Mutating a minibinder against an AraC-type arabinose-binding/dimerisation domain

The target is an AraC-type arabinose-binding/dimerisation domain-containing protein from Bacteroidota.

Target sequence: MGIIFVRYLNISMETQKTKTKPFLHNISKSLTASLMAFDLPILIERMKHTPTWTIEELHAEVLFKSHVRQIVLTALRAGTEIESYQSDSSVTLQVIEGKIKIHTRNGSITLGQGKMLLIKEKMKYSLTTGEDTVLLLTIVKDTL

Starting binder sequence: MRRPDISFAEAVELARRKGVRPEALPHEDAEVYATSREEGVTIVYIRDPRPRYRYALFLAEDLPLVARRRIEE

The predicted pose of the binder on its target:
Amino acid sequence: MGIIFVRYLNISMETQKTKTKPFLHNISKSLTASLMAFDLPILIERMKHTPTWTIEELHAEVLFKSHVRQIVLTALRAGTEIESYQSDSSVTLQVIEGKIKIHTRNGSITLGQGKMLLIKEKMKYSLTTGEDTVLLLTIVKDTL
Amino acid sequence: MRRPDISFAEAVELARRKGVRPEALPHEDAEVYATSREEGVTIVYIRDPRPRYRYALFLAEDLPLVARRRIEE
């Protein structure tokens, strides 16, 4: 059993307490927070203070999950190599800290802090880090 | 500290179901040493008993990834 750590600034309004309409079962529970804010610097510092920070090559914290999208804060130690596999989701990848080199069949590019990339469904790629890197991933399921 | 709840053989089978090729993971002597499970994301941490690499099998519902990092001895 996993426990979701959801971090956000307290911007939530009283609307969380007023859901009285039962027509949206699971969706209304996921929509109870009309605004969600995340303090990424704080979340990153907490992730870097985990006991396994120096050991594990990938650290991830799920910031938000619904049936259509996930937002995941990911940290990679320097020297990490990632290989992707086919996925029906698209991924928006934003470099929060550090730098990645990403390889596709069309060539490679290097993305530093502040840059972002959209990776469409079923795209294969590999990724390497030369330094400790923090990425923000938004994973969106393909919709009709 | 996250206790492993699957074996390496189970991790390979799980990865295979998600389209990860077995060649992306170490050979049969590897060990799952930790598992992290959050809603919608599972990470299986794997080490080779001859520790040249550590691996993380990252399984979001729709996004299988294999991360690895060389371990210096």

Every structure and every effect on binding described here comes from computation, not from experiment.

1. The binder mutations R37H and R68N together score below the starting design, which remains the baseline. R37, in the first strand, only grazes target I3, and histidine finds no lasting partner. In the fourth strand, asparagine keeps the backbone hydrogen bond from R68 to target E81 but gives up the salt bridge and side-chain packing. The lost charge pair is a plausible cause, though the two mutations are not separated.

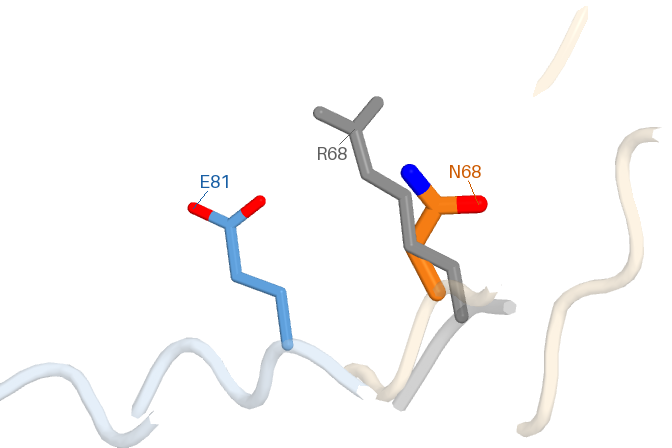
R68N beside target E81, with the old side chain in gray, the new one in orange and the target in blue. Throughout, dashed lines are the polar contacts of just the one model drawn; the text counts only contacts that most of the models share.

2. R21P is favored by the calculation and becomes the baseline. The loop arginine only brushes target Y85, whereas proline rests against it. A compact, rigid ring probably suits this aromatic surface better than a long, flexible, charged chain.

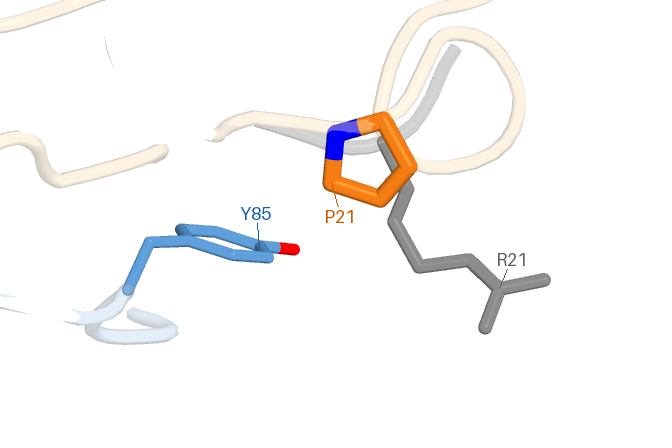
R21P with target Y85.

3. E39V scores level with the baseline and is not kept. The loop glutamate lies against target V62 and makes a backbone hydrogen bond to target Q70. Valine contacts target F5 instead, apparently an even exchange.

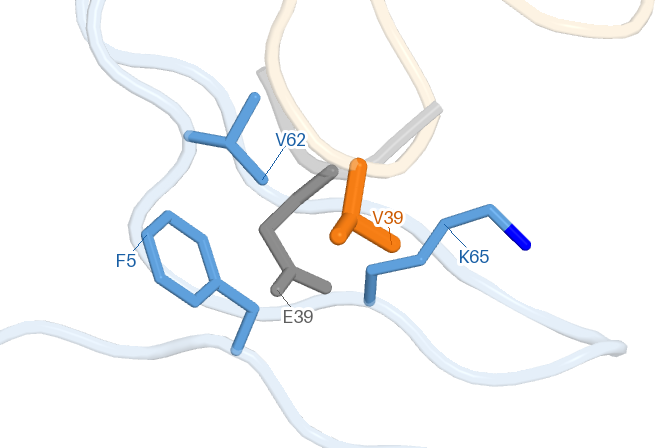
E39V with target F5, V62 and K65.

4. Y33T leaves predicted binding about the same, so the baseline stands. This first-strand tyrosine only skims target I55, E56 and E57, and threonine skims E56 alone, suggesting that the ring contributes little. Elsewhere, binder R2 loses its salt bridge to target E56 while binder R69 gains one to target E57.

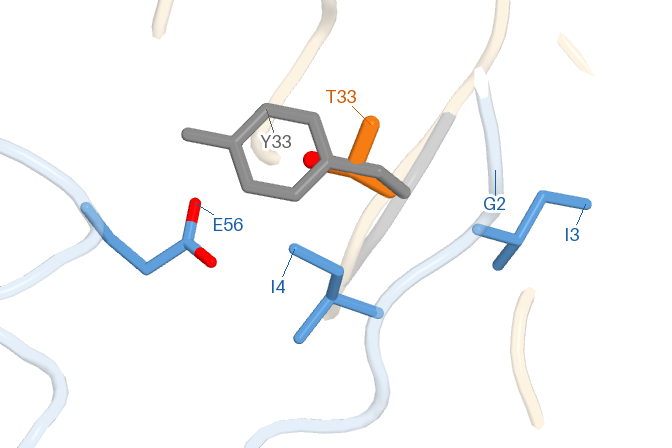
Y33T with target G2, I3, I4 and E56, the old binder overlaid on the new pose.

5. The variant carrying S36D and P64A is more likely to bind, by the model, and both mutations enter the baseline. Neither serine nor aspartate at first-strand position 36 has a steady target contact. In the fourth strand, alanine retains proline's backbone hydrogen bond and packing with target Y85. Binder D62 trades a backbone bond to target S87 for hydrogen bonds to D88 and S89, and binder F58 reaches target V72. Removing proline may let the strand settle better, but neither mutation can be credited alone.

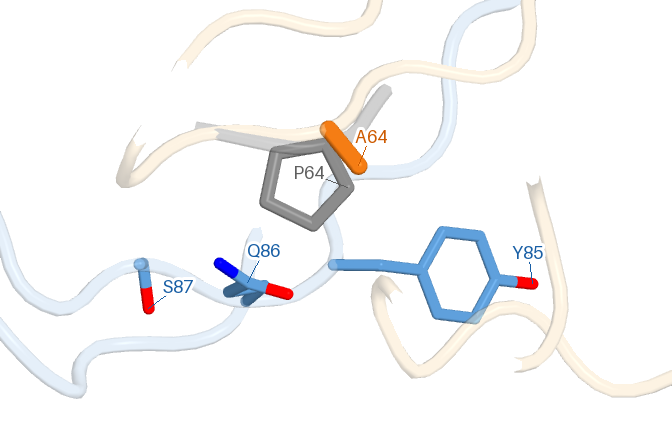
P64A with target Y85, Q86 and S87.

6. R54D with L63G scores far below the baseline and is dropped. The model cannot place this variant reliably, so only the old contacts are informative: third-strand R54 lies against target I55, and fourth-strand L63 against target S87 and I139. Glycine removes a hydrophobic side chain and tends to loosen a strand, while aspartate brings negative charge toward target E56 and E57. Either could be responsible.

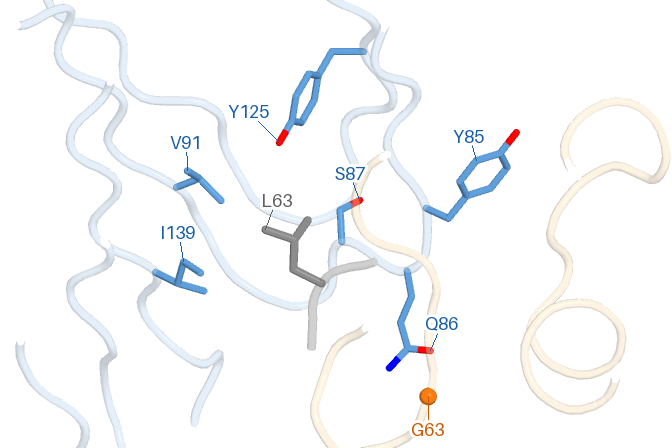
L63G overlaid on the earlier design's pose, with target Y85, Q86, S87, V91, Y125 and I139.

7. E38Q scores above the baseline and is carried forward. Glutamine keeps this first-strand position against target V62 and adds hydrogen bonds to the backbone of target A60 and V62. Its amide can donate as well as accept hydrogen bonds, whereas a carboxylate only accepts, which probably explains the better fit. Binder D62 also shifts its backbone pairing from target D88 to S87.

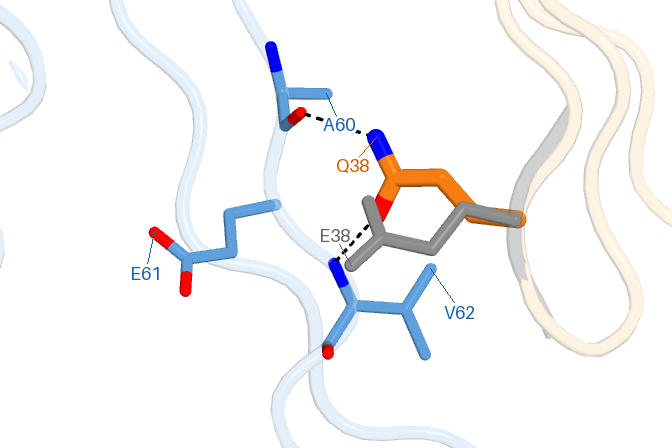
E38Q with target A60, E61 and V62.

8. F58M combined with R68Y is disfavored by the calculation, and neither is kept. In the third strand, F58 covers target L58, A60 and V72, while methionine reaches only L58. Tyrosine at 68 preserves the backbone bond to target E81, leans on that residue and hydrogen-bonds to it, but cannot form arginine's salt bridge. The variant thus gives up both hydrophobic coverage and a charge pair.

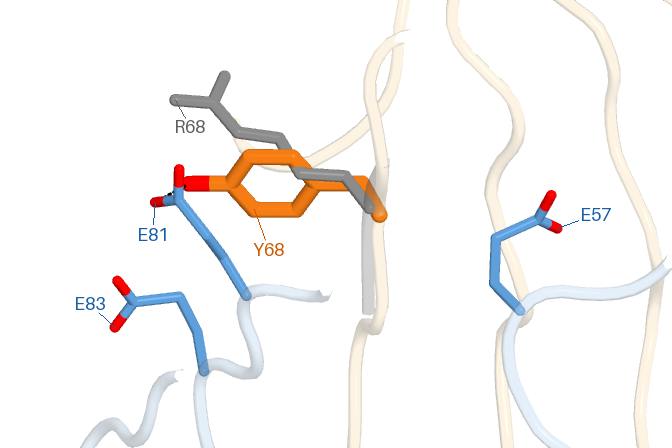
R68Y with target E57, E81 and E83.

9. F58M alone scores on a par with the baseline and is not adopted. Methionine again contacts only target L58, but binder I43 now joins it there and may compensate. This points to R68Y, alone or in combination, as the liability in variant 8. It also fits variant 1, where the same salt bridge disappears.

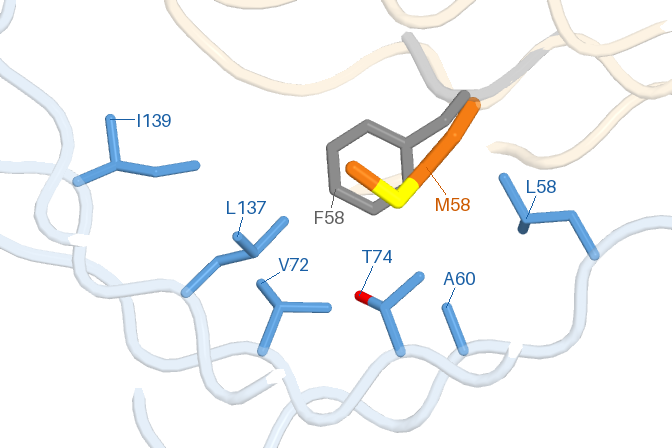
F58M with target L58, A60, V72, T74, L137 and I139.

10. With G40M the binder is less likely to bind, by the model, so glycine stays. This loop glycine sits at the fringe of target K65 and Q70, and methionine merely grazes K65. The neighboring binder E39 loses its backbone bond to target Q70. Glycine can adopt backbone angles that strain other residues, so the cost may lie in the shape of the loop.

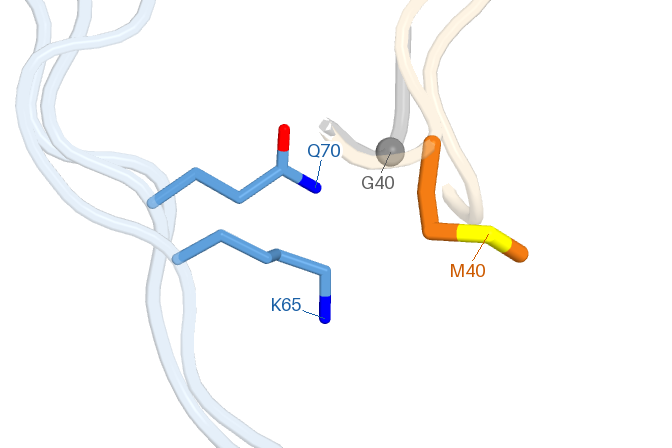
G40M with target K65 and Q70.

11. L63F scores below the baseline and is set aside. Leucine nestles against target Q86, V91 and I139. Phenylalanine keeps I139 but exchanges the others for target Q70, and the binder shifts its pose, with binder Y45 no longer lying against target E56. The broad, rigid ring seems a poor match for a site that accommodates a branched aliphatic chain.

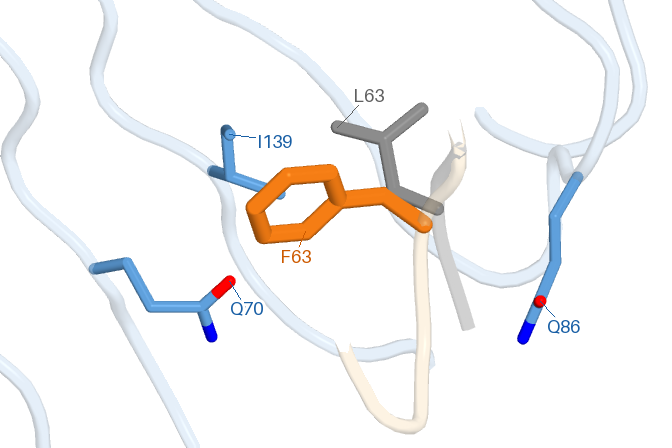
L63F with target Q70, Q86 and I139, the old binder overlaid on the new pose.

12. R68Y together with R69N is strongly disfavored by the calculation, leaving the baseline unchanged. No dependable placement emerges. In the baseline, R68 forms the salt bridge to target E81, while R69 hydrogen-bonds to the backbone of target I55 and lies along target E57, R77 and G79. Variant 8 still docks with R68Y, so the added loss of R69's long side chain may be what unseats this end of the fourth strand.

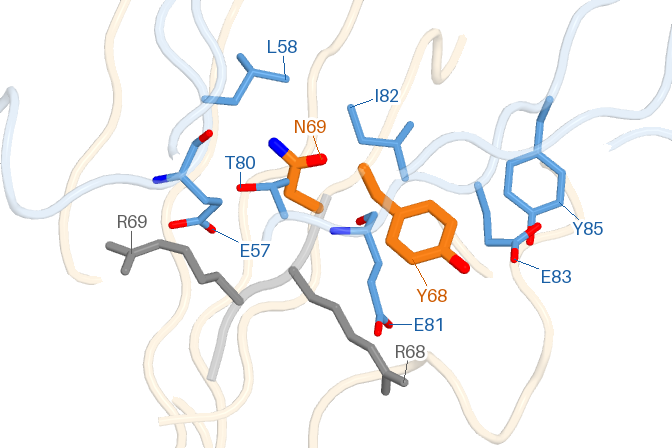
R68Y and R69N overlaid on the earlier design's pose, with target E57, L58, T80, E81, I82, E83 and Y85.

13. A64L is less likely to bind, by the model, and alanine is retained. Leucine keeps the backbone hydrogen bond to target Y85 and adds side-chain contact with it, so the local contacts do not explain the decline. Farther off, binder R54 leaves target I55 and binder F58 leaves target A60, hinting that the extra bulk changes how the binder sits.

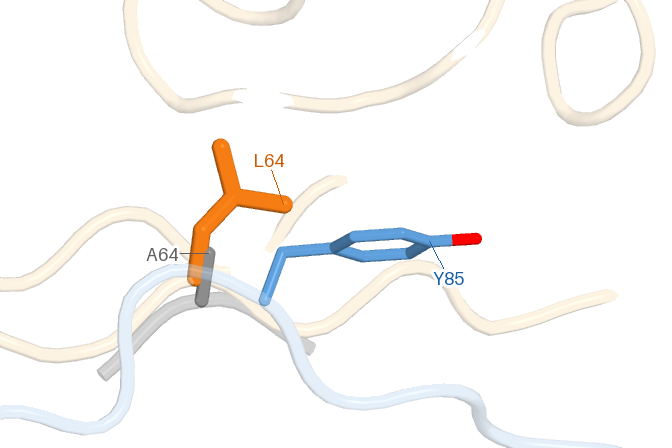
A64L with target Y85.

14. G40Q scores below the baseline and is not kept. Like methionine, glutamine only brushes target K65, and the backbone bond from binder E39 to target Q70 again disappears. Variant 3 loses that bond without penalty, so it is unlikely to be the whole reason. Similar results with a polar and a hydrophobic side chain suggest that the loop prefers glycine itself.

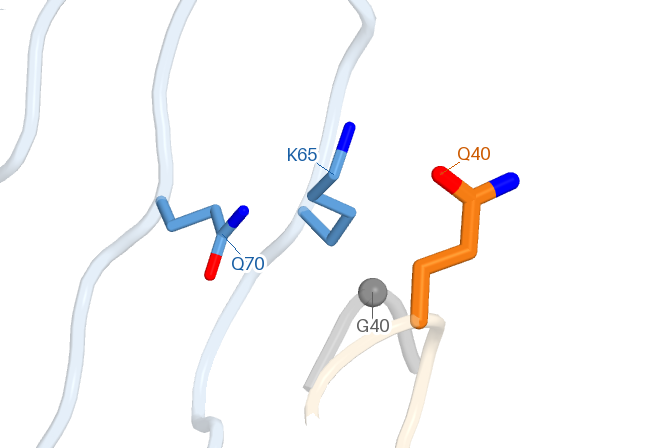
G40Q with target K65 and Q70.

15. R69H is disfavored by the calculation, and arginine remains. Histidine keeps the contacts with target E57, R77 and G79, adds T80, and hydrogen-bonds to the backbone of target A78 instead of I55. It also removes the close approach of like charges at target R77, yet that is not enough. Arginine's reach to I55 and its positive charge near E57 appear to matter more.

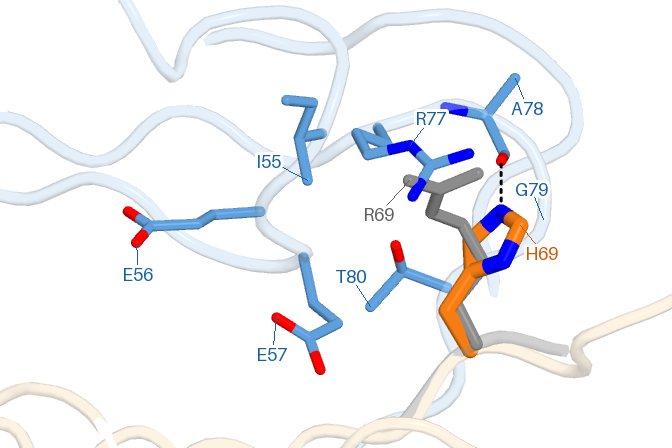
R69H with target I55, E56, E57, R77, A78, G79 and T80.

16. G19Q with Y45F is much less likely to bind, by the model, and both are discarded. The binder has no convincing predicted position. In the baseline, loop residue G19 scarcely meets target Y85, while second-strand Y45 rests on target E56 and hydrogen-bonds to the backbone of target L58. Phenylalanine lacks the hydroxyl for that bond, but replacing a loop glycine could also distort the binder, so the cause is unresolved.

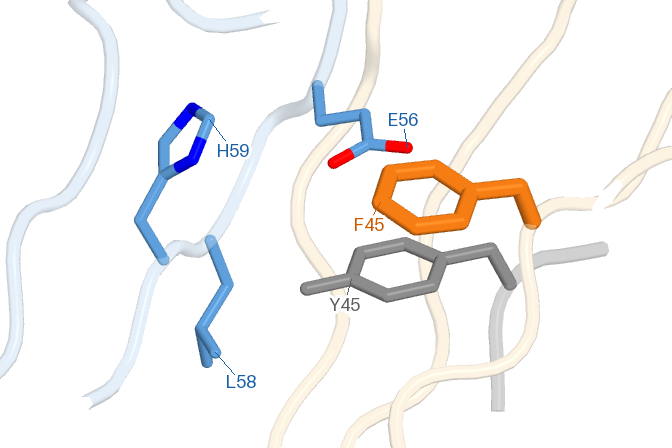
Y45F overlaid on the earlier design's pose, with target E56, L58 and H59.

17. V20I makes no appreciable difference to predicted binding, so valine stays. Both loop side chains lie against target Y85, and the extra carbon apparently adds little. Binder D62 loses its hydrogen bonds to target S87 and pairs with D88 instead, suggesting that this loop has more than one acceptable arrangement.

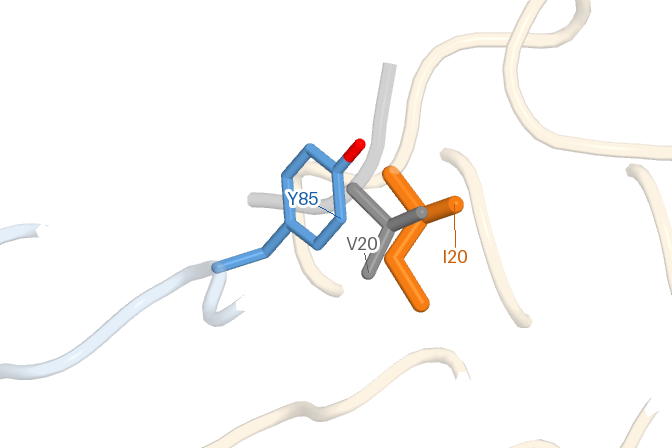
V20I with target Y85.

18. Y45N scores about even with the baseline and is not carried forward. Asparagine still contacts target E56 and hydrogen-bonds to the backbone of target E57 rather than L58, while binder Y33 gains a bond to the backbone of target I55. The aromatic ring therefore seems dispensable. A polar group that reaches the target backbone may matter more, which would fit variant 16 without proving its cause.

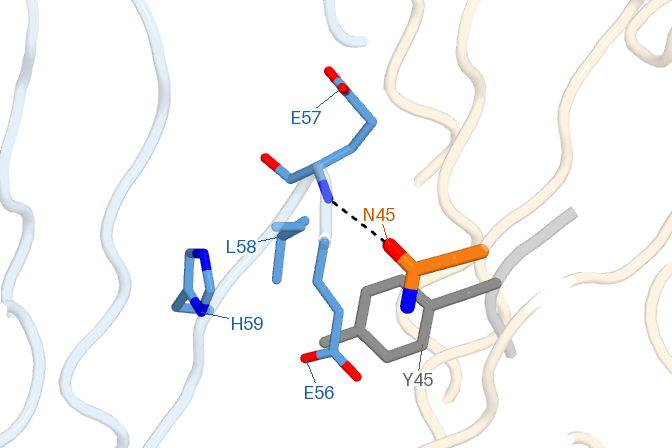
Y45N with target E56, E57, L58 and H59.

The best design is variant 7, which carries R21P, S36D, E38Q and P64A. It scores far above the starting design, and its interface is predicted with confidence.

Final binder sequence: MRRPDISFAEAVELARRKGVPPEALPHEDAEVYATDRQEGVTIVYIRDPRPRYRYALFLAEDLALVARRRIEE

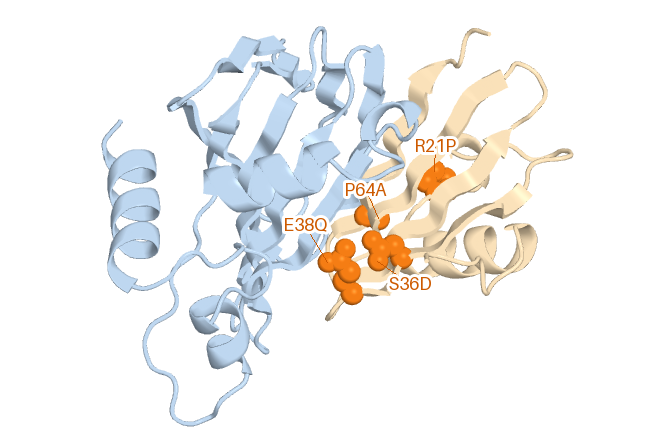
The whole final complex, with the target in pale blue, the binder in pale orange and side chains that differ from the start as orange spheres.

The predictions favor a binder that pairs a strand with the target's E81 to Y85 strand, here through backbone hydrogen bonds from binder R68, V66 and A64 to target E81, E83 and Y85. Along that strand, they favor leucine at 63 against target V91 and I139, a small residue at 64, and arginine at 68 for the salt bridge to target E81. Arginine is also preferred over histidine at 69, where it reaches the backbone of target I55.

Around this core, target Y85 suits compact nonpolar neighbors, such as proline at binder position 21 and valine or isoleucine at 20. The hydrophobic patch around target L58 accepts phenylalanine or methionine at binder position 58. Exposed target backbone suits polar side chains: glutamine at binder position 38 for target A60 and V62, and tyrosine or asparagine at 45 for target L58 or E57. Binder positions 33 and 39 tolerate the substitutions tried.

The calculations argue against replacing G40, putting an aromatic ring at 63, adding bulk at 64, or giving up either arginine at 68 and 69. L63G, R69N and Y45F also warrant caution, although each appears only alongside a second mutation in a strongly disfavored variant.